# Shaping a minibinder for the phosphocarrier protein HPr

The binder covers a patch of bacterial HPr formed mainly by two helices and their neighbouring loops. One side offers histidine, arginine and threonine, while the other is largely hydrophobic.

Target sequence: MVEAKVILQNPTGLHARPASIFVTQAAKFKSDIFIVKDGKEVNAKSILNILAIGAKKGDEITLKIAGEDEKEALDTLVKLLEGLNE

Starting minibinder: DVLSKSELSAILIALIEMAVRKGYEEDPEAIRLIIQADDLINFEGDYEEAQKVLMEIYRLINQ

Nothing here was measured: both the structures and the outcomes come from computational prediction. Each step mutates the incumbent, the best binder so far, and is compared with it. Mutations carry forward only when their variant becomes the incumbent.

## Step 1: Asp38 to Ser

Q: Is Asp38 to Ser predicted to raise binding?

A: No, it lowers it sharply. On the binder's second helix, Asp38 rests against target His15 and Ala16, hydrogen bonding to the histidine and the alanine's backbone. With serine, the binder cannot be placed reliably, perhaps because a short, neutral side chain cannot sustain both bonds.

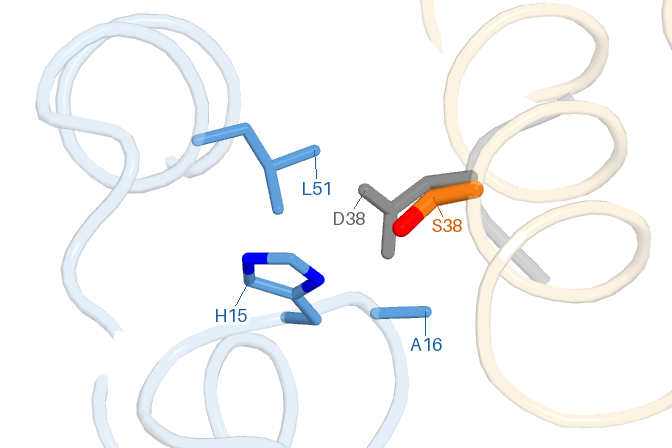
Asp38 to Ser, with the old side chain gray, the new one orange, and target His15, Ala16 and Leu51 blue. The close-ups each come from a single predicted structure, whose polar contacts are dashed; only those that persist from model to model count as bonds in the text.

## Step 2: Ile13 to Leu, Glu17 to Arg

Q: Where does Ile13 to Leu with Glu17 to Arg land relative to the incumbent?

A: Far above it in predicted binding, making this the new incumbent. In the first helix, Leu13 settles against target Ala52 and Gly54, which isoleucine only grazes. Binder Glu17 has no stable contact, whereas arginine lies against target Ala52 and hydrogen bonds to the backbone of Ala52 and Ile53.

These gains apparently outweigh a like charge near target Lys40, the loss of binder Glu25's hydrogen bonds to target Ser46 and Asn49, and binder Ile16's lost contact with target Leu48. Neither mutation can be credited alone.

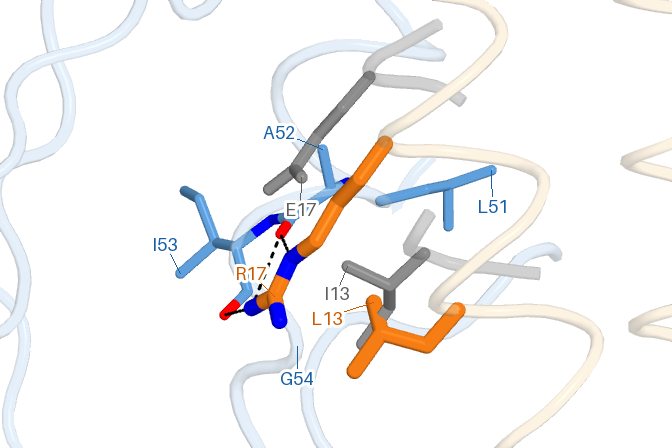
Ile13 to Leu and Glu17 to Arg beside target Ala52, Ile53 and Gly54.

## Step 3: Ile31 to Phe

Q: Does Ile31 to Phe improve the fit with the target?

A: No, predicted binding becomes much worse. Ile31, in the second helix, nestles against target Ile47 and Leu48. The phenylalanine variant yields no trustworthy complex, suggesting that the rigid ring is too bulky here.

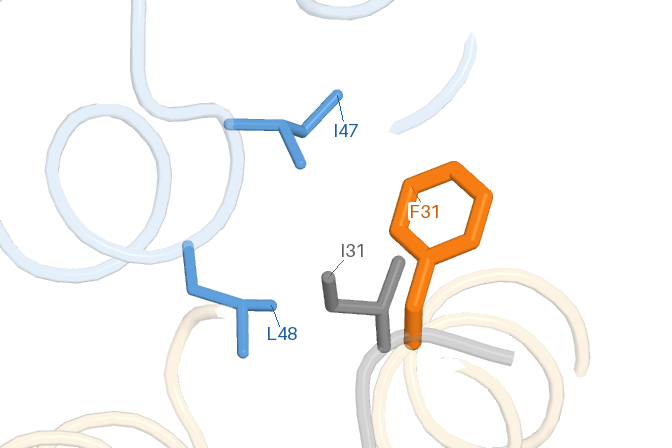
Ile31 to Phe beside target Ile47 and Leu48.

## Step 4: Asn42 to Gln

Q: True or false: Asn42 to Gln strengthens predicted binding.

A: True, and the variant becomes the incumbent. Asn42, in the second helix, touches target His15 and hydrogen bonds to it. The longer glutamine keeps the packing but drops the bond, so the contacts do not explain the gain.

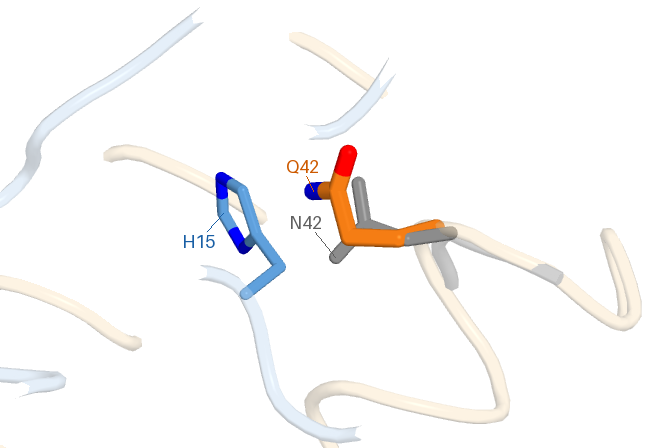
Asn42 to Gln beside target His15.

## Step 5: Ile16 to Val, Glu26 to Pro

Q: What would you anticipate from Ile16 to Val with Glu26 to Pro?

A: A large decline in predicted binding. In the first helix, Val16 retains isoleucine's contacts with target Leu51 and Ala52 and adds Leu48. In the binder's loop, Glu26 skims target Ser46, while proline leans on target Leu48. Binder Arg17 is also no longer near target Lys40. None of this looks harmful, though proline may restrict the loop unfavorably.

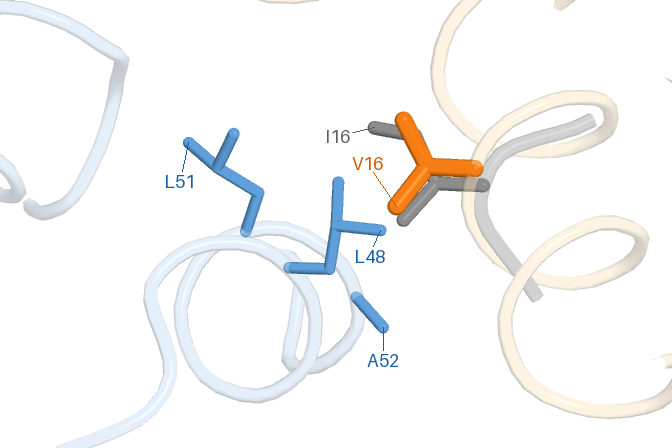
Ile16 to Val beside target Leu48, Leu51 and Ala52.

## Step 6: Glu25 to Ala, Phe43 to Tyr

Q: How would you rate Glu25 to Ala with Phe43 to Tyr?

A: Most likely neutral for predicted binding, so the incumbent stays. Loop position 25 only brushes target Ser46, Leu48 and Asn49 with either side chain. In the second helix, Tyr43 keeps phenylalanine's packing against target Thr12 and Arg17, gains a hydrogen bond to Thr12 and loses contact with target Glu86. Binder Glu26 also gains a hydrogen bond to target Ser46.

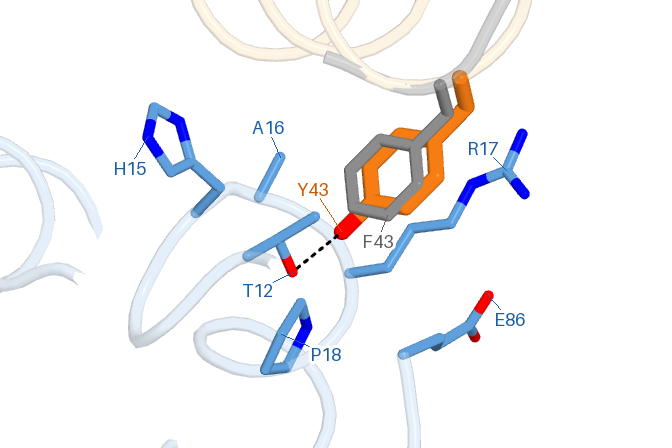
Phe43 to Tyr beside target Thr12, Arg17 and Glu86.

## Step 7: Phe43 to Tyr

Q: Does Phe43 to Tyr alone raise predicted binding?

A: It doesn't; the prediction is flat. The added hydroxyl again bonds to target Thr12 while contact with target Glu86 disappears. The two effects may cancel, or the new bond may merely replace one with water.

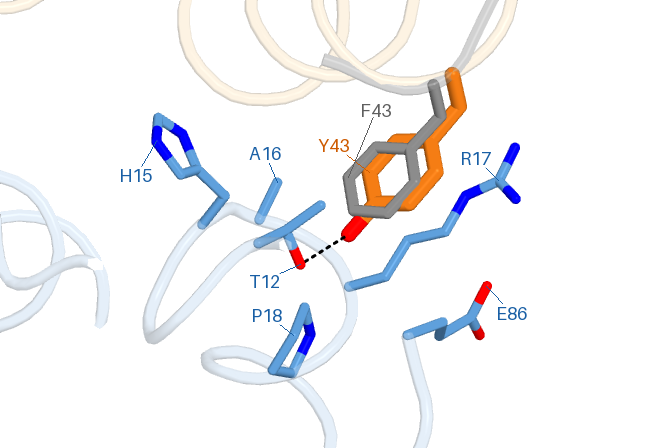
Phe43 to Tyr among target Thr12, His15, Arg17 and Glu86.

## Step 8: Phe43 to Tyr, Val53 to Thr

Q: Where does Phe43 to Tyr with Val53 to Thr stand against the incumbent?

A: On par in predicted binding. Tyr43 makes the same trade as before. Binder position 53, in the third helix, has no lasting target contact as valine or as the similarly shaped threonine, which probably explains its tolerance.

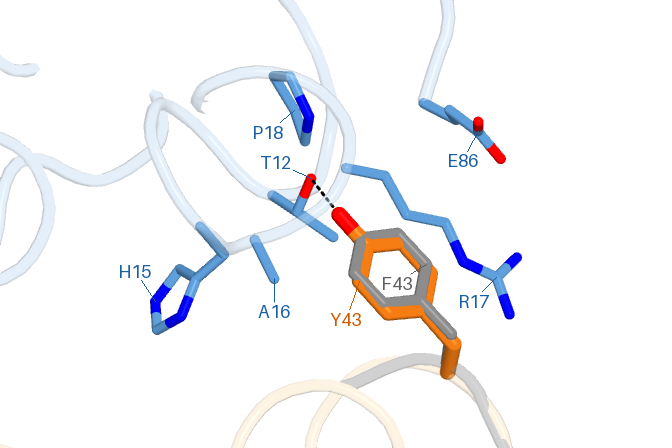
Phe43 to Tyr near target Thr12, Arg17, Pro18 and Glu86.

## Step 9: Arg17 to Gln, Ile31 to Leu

Q: Do Arg17 to Gln and Ile31 to Leu improve the binder's complementarity?

A: No, modelled binding worsens greatly. Gln17 removes the like charge near target Lys40 and keeps both packing and a backbone bond with target Ala52, but loses the bond to target Ile53. Leu31 holds target Leu48 but lets go of Ile47. Either loss could matter, and binder Glu25's new contact with target Leu48 evidently does not compensate.

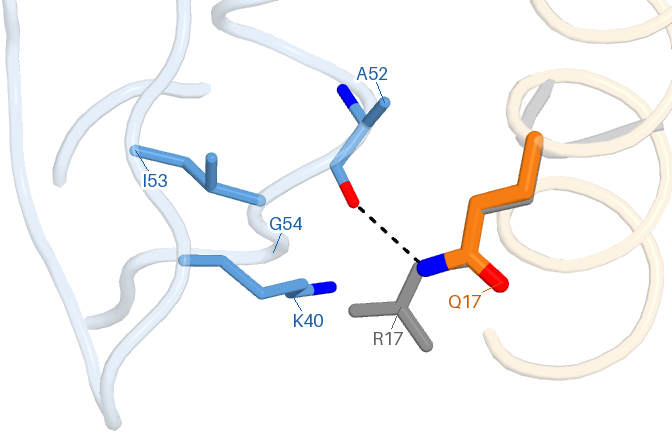
Binder Arg17 to Gln beside target Lys40, Ala52 and Ile53.

## Step 10: Glu25 to Ala, Ile35 to Val

Q: True or false: Glu25 to Ala with Ile35 to Val strengthens predicted binding.

A: True, and both join the incumbent. Position 25 remains marginal to the interface. In the second helix, Ile35 presses on target Ile47, whereas valine only grazes target Ala16, Ile47 and Leu51. Binder Ile31 also loses target Ile47, so the contacts leave the gain unexplained. Ala25 appears neutral in step 6, which hints at valine, but valine is not tested alone.

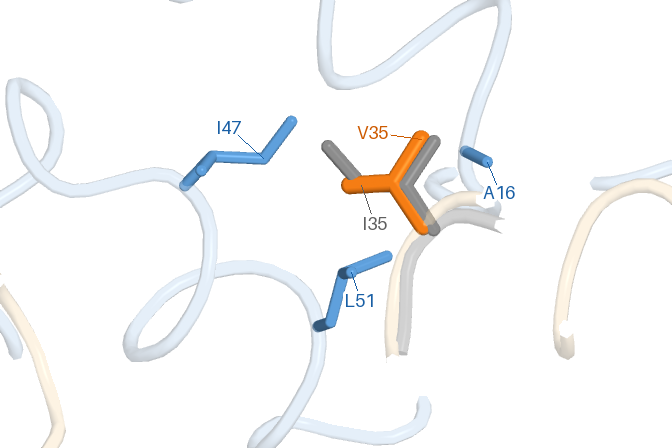
Ile35 to Val beside target Ala16, Ile47 and Leu51.

## Step 11: Ile31 to Val, Phe43 to Val

Q: If you tried Ile31 to Val with Phe43 to Val, what would you expect?

A: A decline in predicted binding. Phe43 spans target Thr12, His15, Arg17, Pro18 and Glu86, of which valine reaches only Arg17. Val31 keeps target Leu48 and adds Ile47, and binder Val35 gains target Ala16. Losing the broad ring is the likelier cause, though the mutations are not separated.

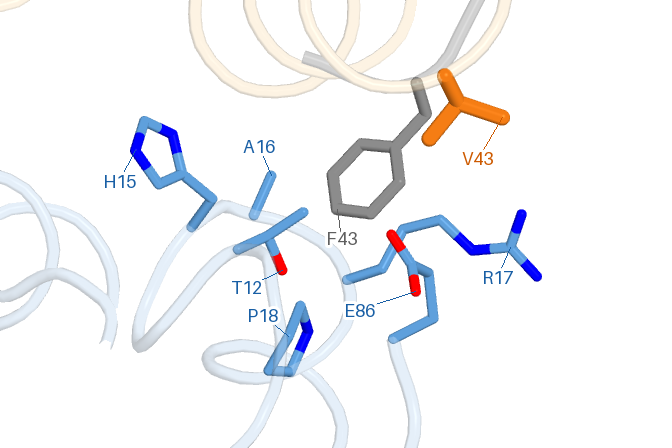
Phe43 to Val beside target Thr12, His15, Arg17, Pro18 and Glu86.

## Step 12: Ile16 to Glu, Gln42 to Arg

Q: How do Ile16 to Glu and Gln42 to Arg rate together?

A: Very harmful, by the prediction. In the incumbent, Ile16 lies against target Leu51 and Ala52, and Gln42 against target His15. The variant has no dependable bound arrangement. Burying glutamate on a hydrophobic patch is probably costly, and the new arginine might also repel target Arg17.

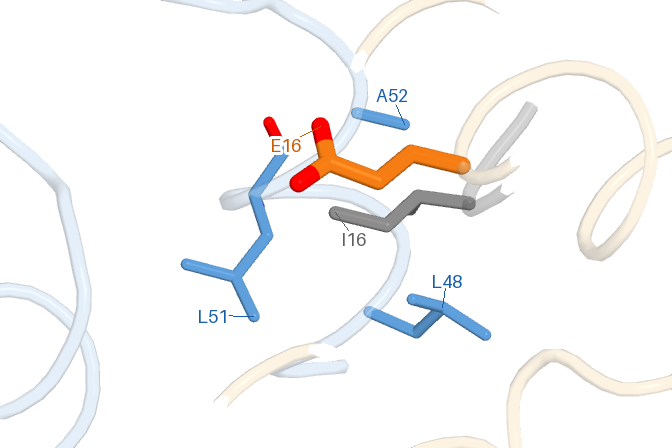
Ile16 to Glu beside target Leu48, Leu51 and Ala52.

## Step 13: Glu26 to Asp, Val35 to Met

Q: Do Glu26 to Asp and Val35 to Met raise computed binding?

A: They don't; it stays level, and neither is kept. The shorter Asp26 gives up a faint contact with target Ser46. Met35 sits against target Ala16 and Ile47, which valine hardly reaches, and binder Ile31 regains target Ile47. Fuller packing here seems to bring little benefit.

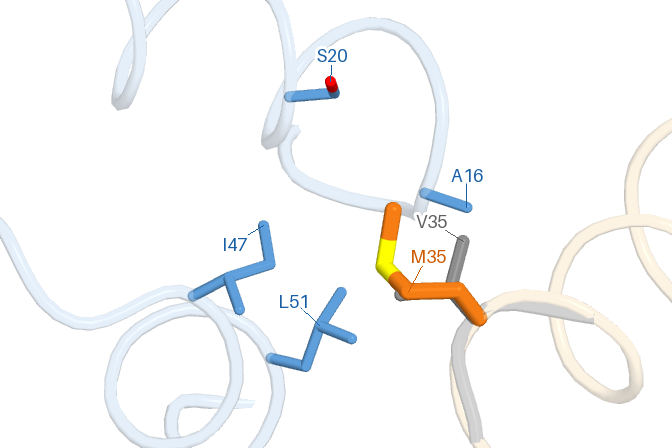
Val35 to Met beside target Ala16, Ser20, Ile47 and Leu51.

## Step 14: Ile16 to Val, Glu26 to Asp

Q: Where does Ile16 to Val with Glu26 to Asp land relative to the incumbent?

A: About level in predicted binding. Val16 preserves the contacts with target Leu51 and Ala52, while Asp26 loses only a glancing touch on target Ser46. This points toward proline as the problem in step 5, although the incumbent has since changed.

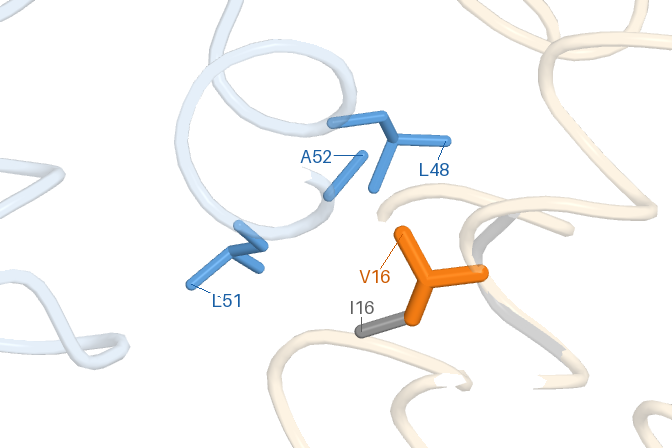
Ile16 to Val near target Leu48, Leu51 and Ala52.

## Step 15: Arg17 to Lys, Val20 to Met

Q: Do Arg17 to Lys and Val20 to Met improve the binder's fit?

A: No, predicted binding falls steeply. Lys17 stays positive but scarcely meets target Ala52 and loses arginine's backbone bonds. In the first helix, Met20 adds target Asn49 to valine's contact with target Leu48. Binder Leu13 loses target Gly54, while binder Val35 and Phe43 gain target Ile47 and Ala16, respectively. Alongside step 9, this suggests that arginine's branched, hydrogen-donating tip matters, though methionine's bulk may contribute.

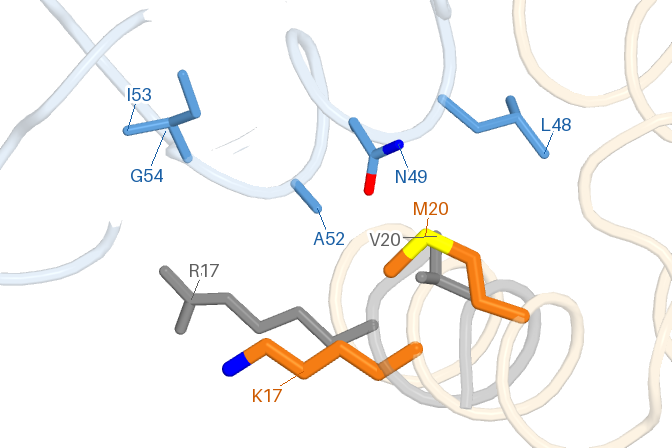
Binder Arg17 to Lys and Val20 to Met beside target Leu48, Asn49, Ala52 and Ile53.

## Step 16: Ile31 to Leu, Ile34 to Val

Q: True or false: Ile31 to Leu with Ile34 to Val strengthens predicted binding.

A: False; it becomes far weaker. Both second-helix positions still touch target Leu48, and Leu31 adds target Ile47, so the contacts offer no explanation. Leu31 also features in step 9's decline, which makes it a suspect without isolating it.

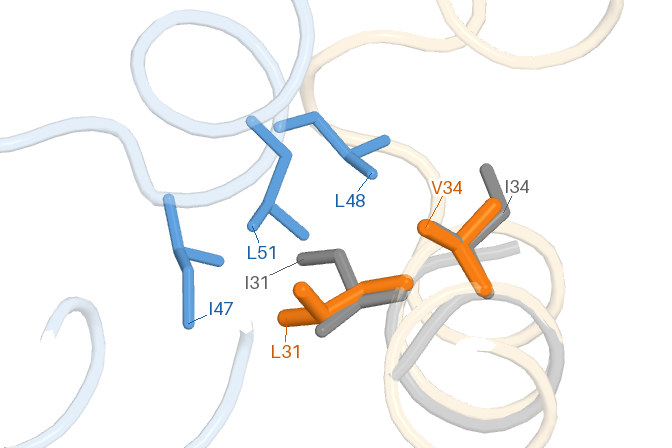
Ile31 to Leu and Ile34 to Val beside target Ile47, Leu48 and Leu51.

## Step 17: Gln42 to Tyr, Phe43 to Tyr

Q: What outcome would you anticipate for Gln42 to Tyr with Phe43 to Tyr?

A: A drop in predicted binding. Tyr42 contacts target His15, as glutamine does. Tyr43 keeps target Thr12 and Arg17 and bonds to the threonine, but loses target His15, Pro18 and Glu86. Since Tyr43 alone is neutral in an earlier incumbent, Tyr42 or crowding between the rings may be responsible.

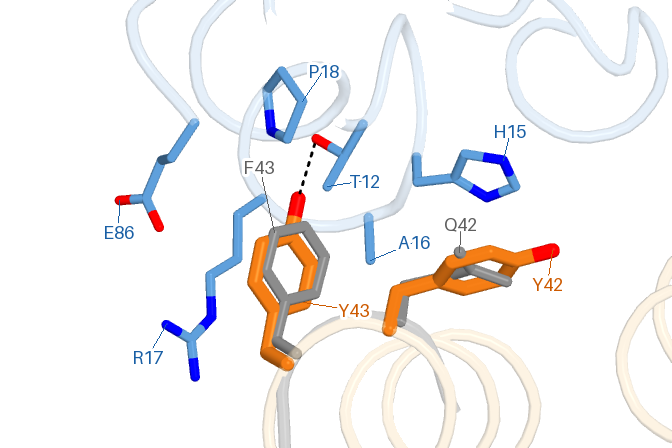
Gln42 to Tyr and Phe43 to Tyr beside target Thr12, His15 and Arg17.

## The resulting design

The best design overall is the step 10 variant, predicted to bind far better than the start and modelled with a confident interface. It carries Ile13 to Leu, Glu17 to Arg, Glu25 to Ala, Ile35 to Val and Asn42 to Gln.

Final sequence: DVLSKSELSAILLALIRMAVRKGYAEDPEAIRLIVQADDLIQFEGDYEEAQKVLMEIYRLINQ

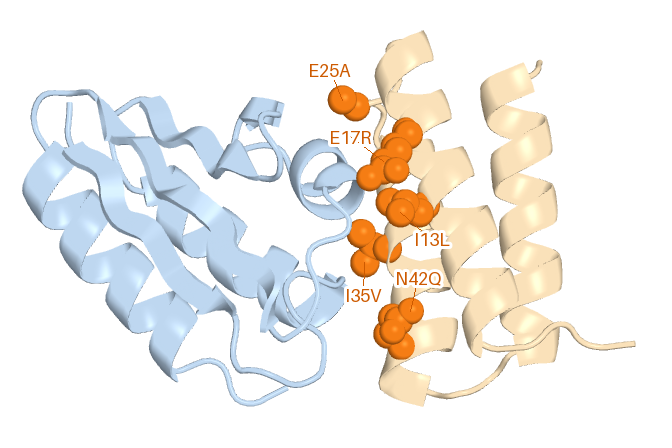
The final complex, with the target pale blue, the binder pale orange and side chains that differ from the start as orange spheres.

## What HPr wants from a binder

On the hydrophobic side, the predictions favor aliphatic binder residues: Leu13 and Ile16 around target Ala52, and Val20, Ile31 and Ile34 around target Leu48. At binder position 17 they favor arginine, which bonds to the target backbone at Ala52 and Ile53.

On the polar side, they favor Asp38 bonding to target His15 and Ala16, glutamine at 42, and an aromatic ring at 43. Binder Asp39 and Glu44 form salt bridges with target Arg17, although neither is varied.

The predictions argue against serine at 38 and phenylalanine at 31. Paired mutations also suggest avoiding a negative charge at 16, glutamine or lysine at 17, proline at 26, leucine at 31, bulky residues at 42 and a small side chain at 43.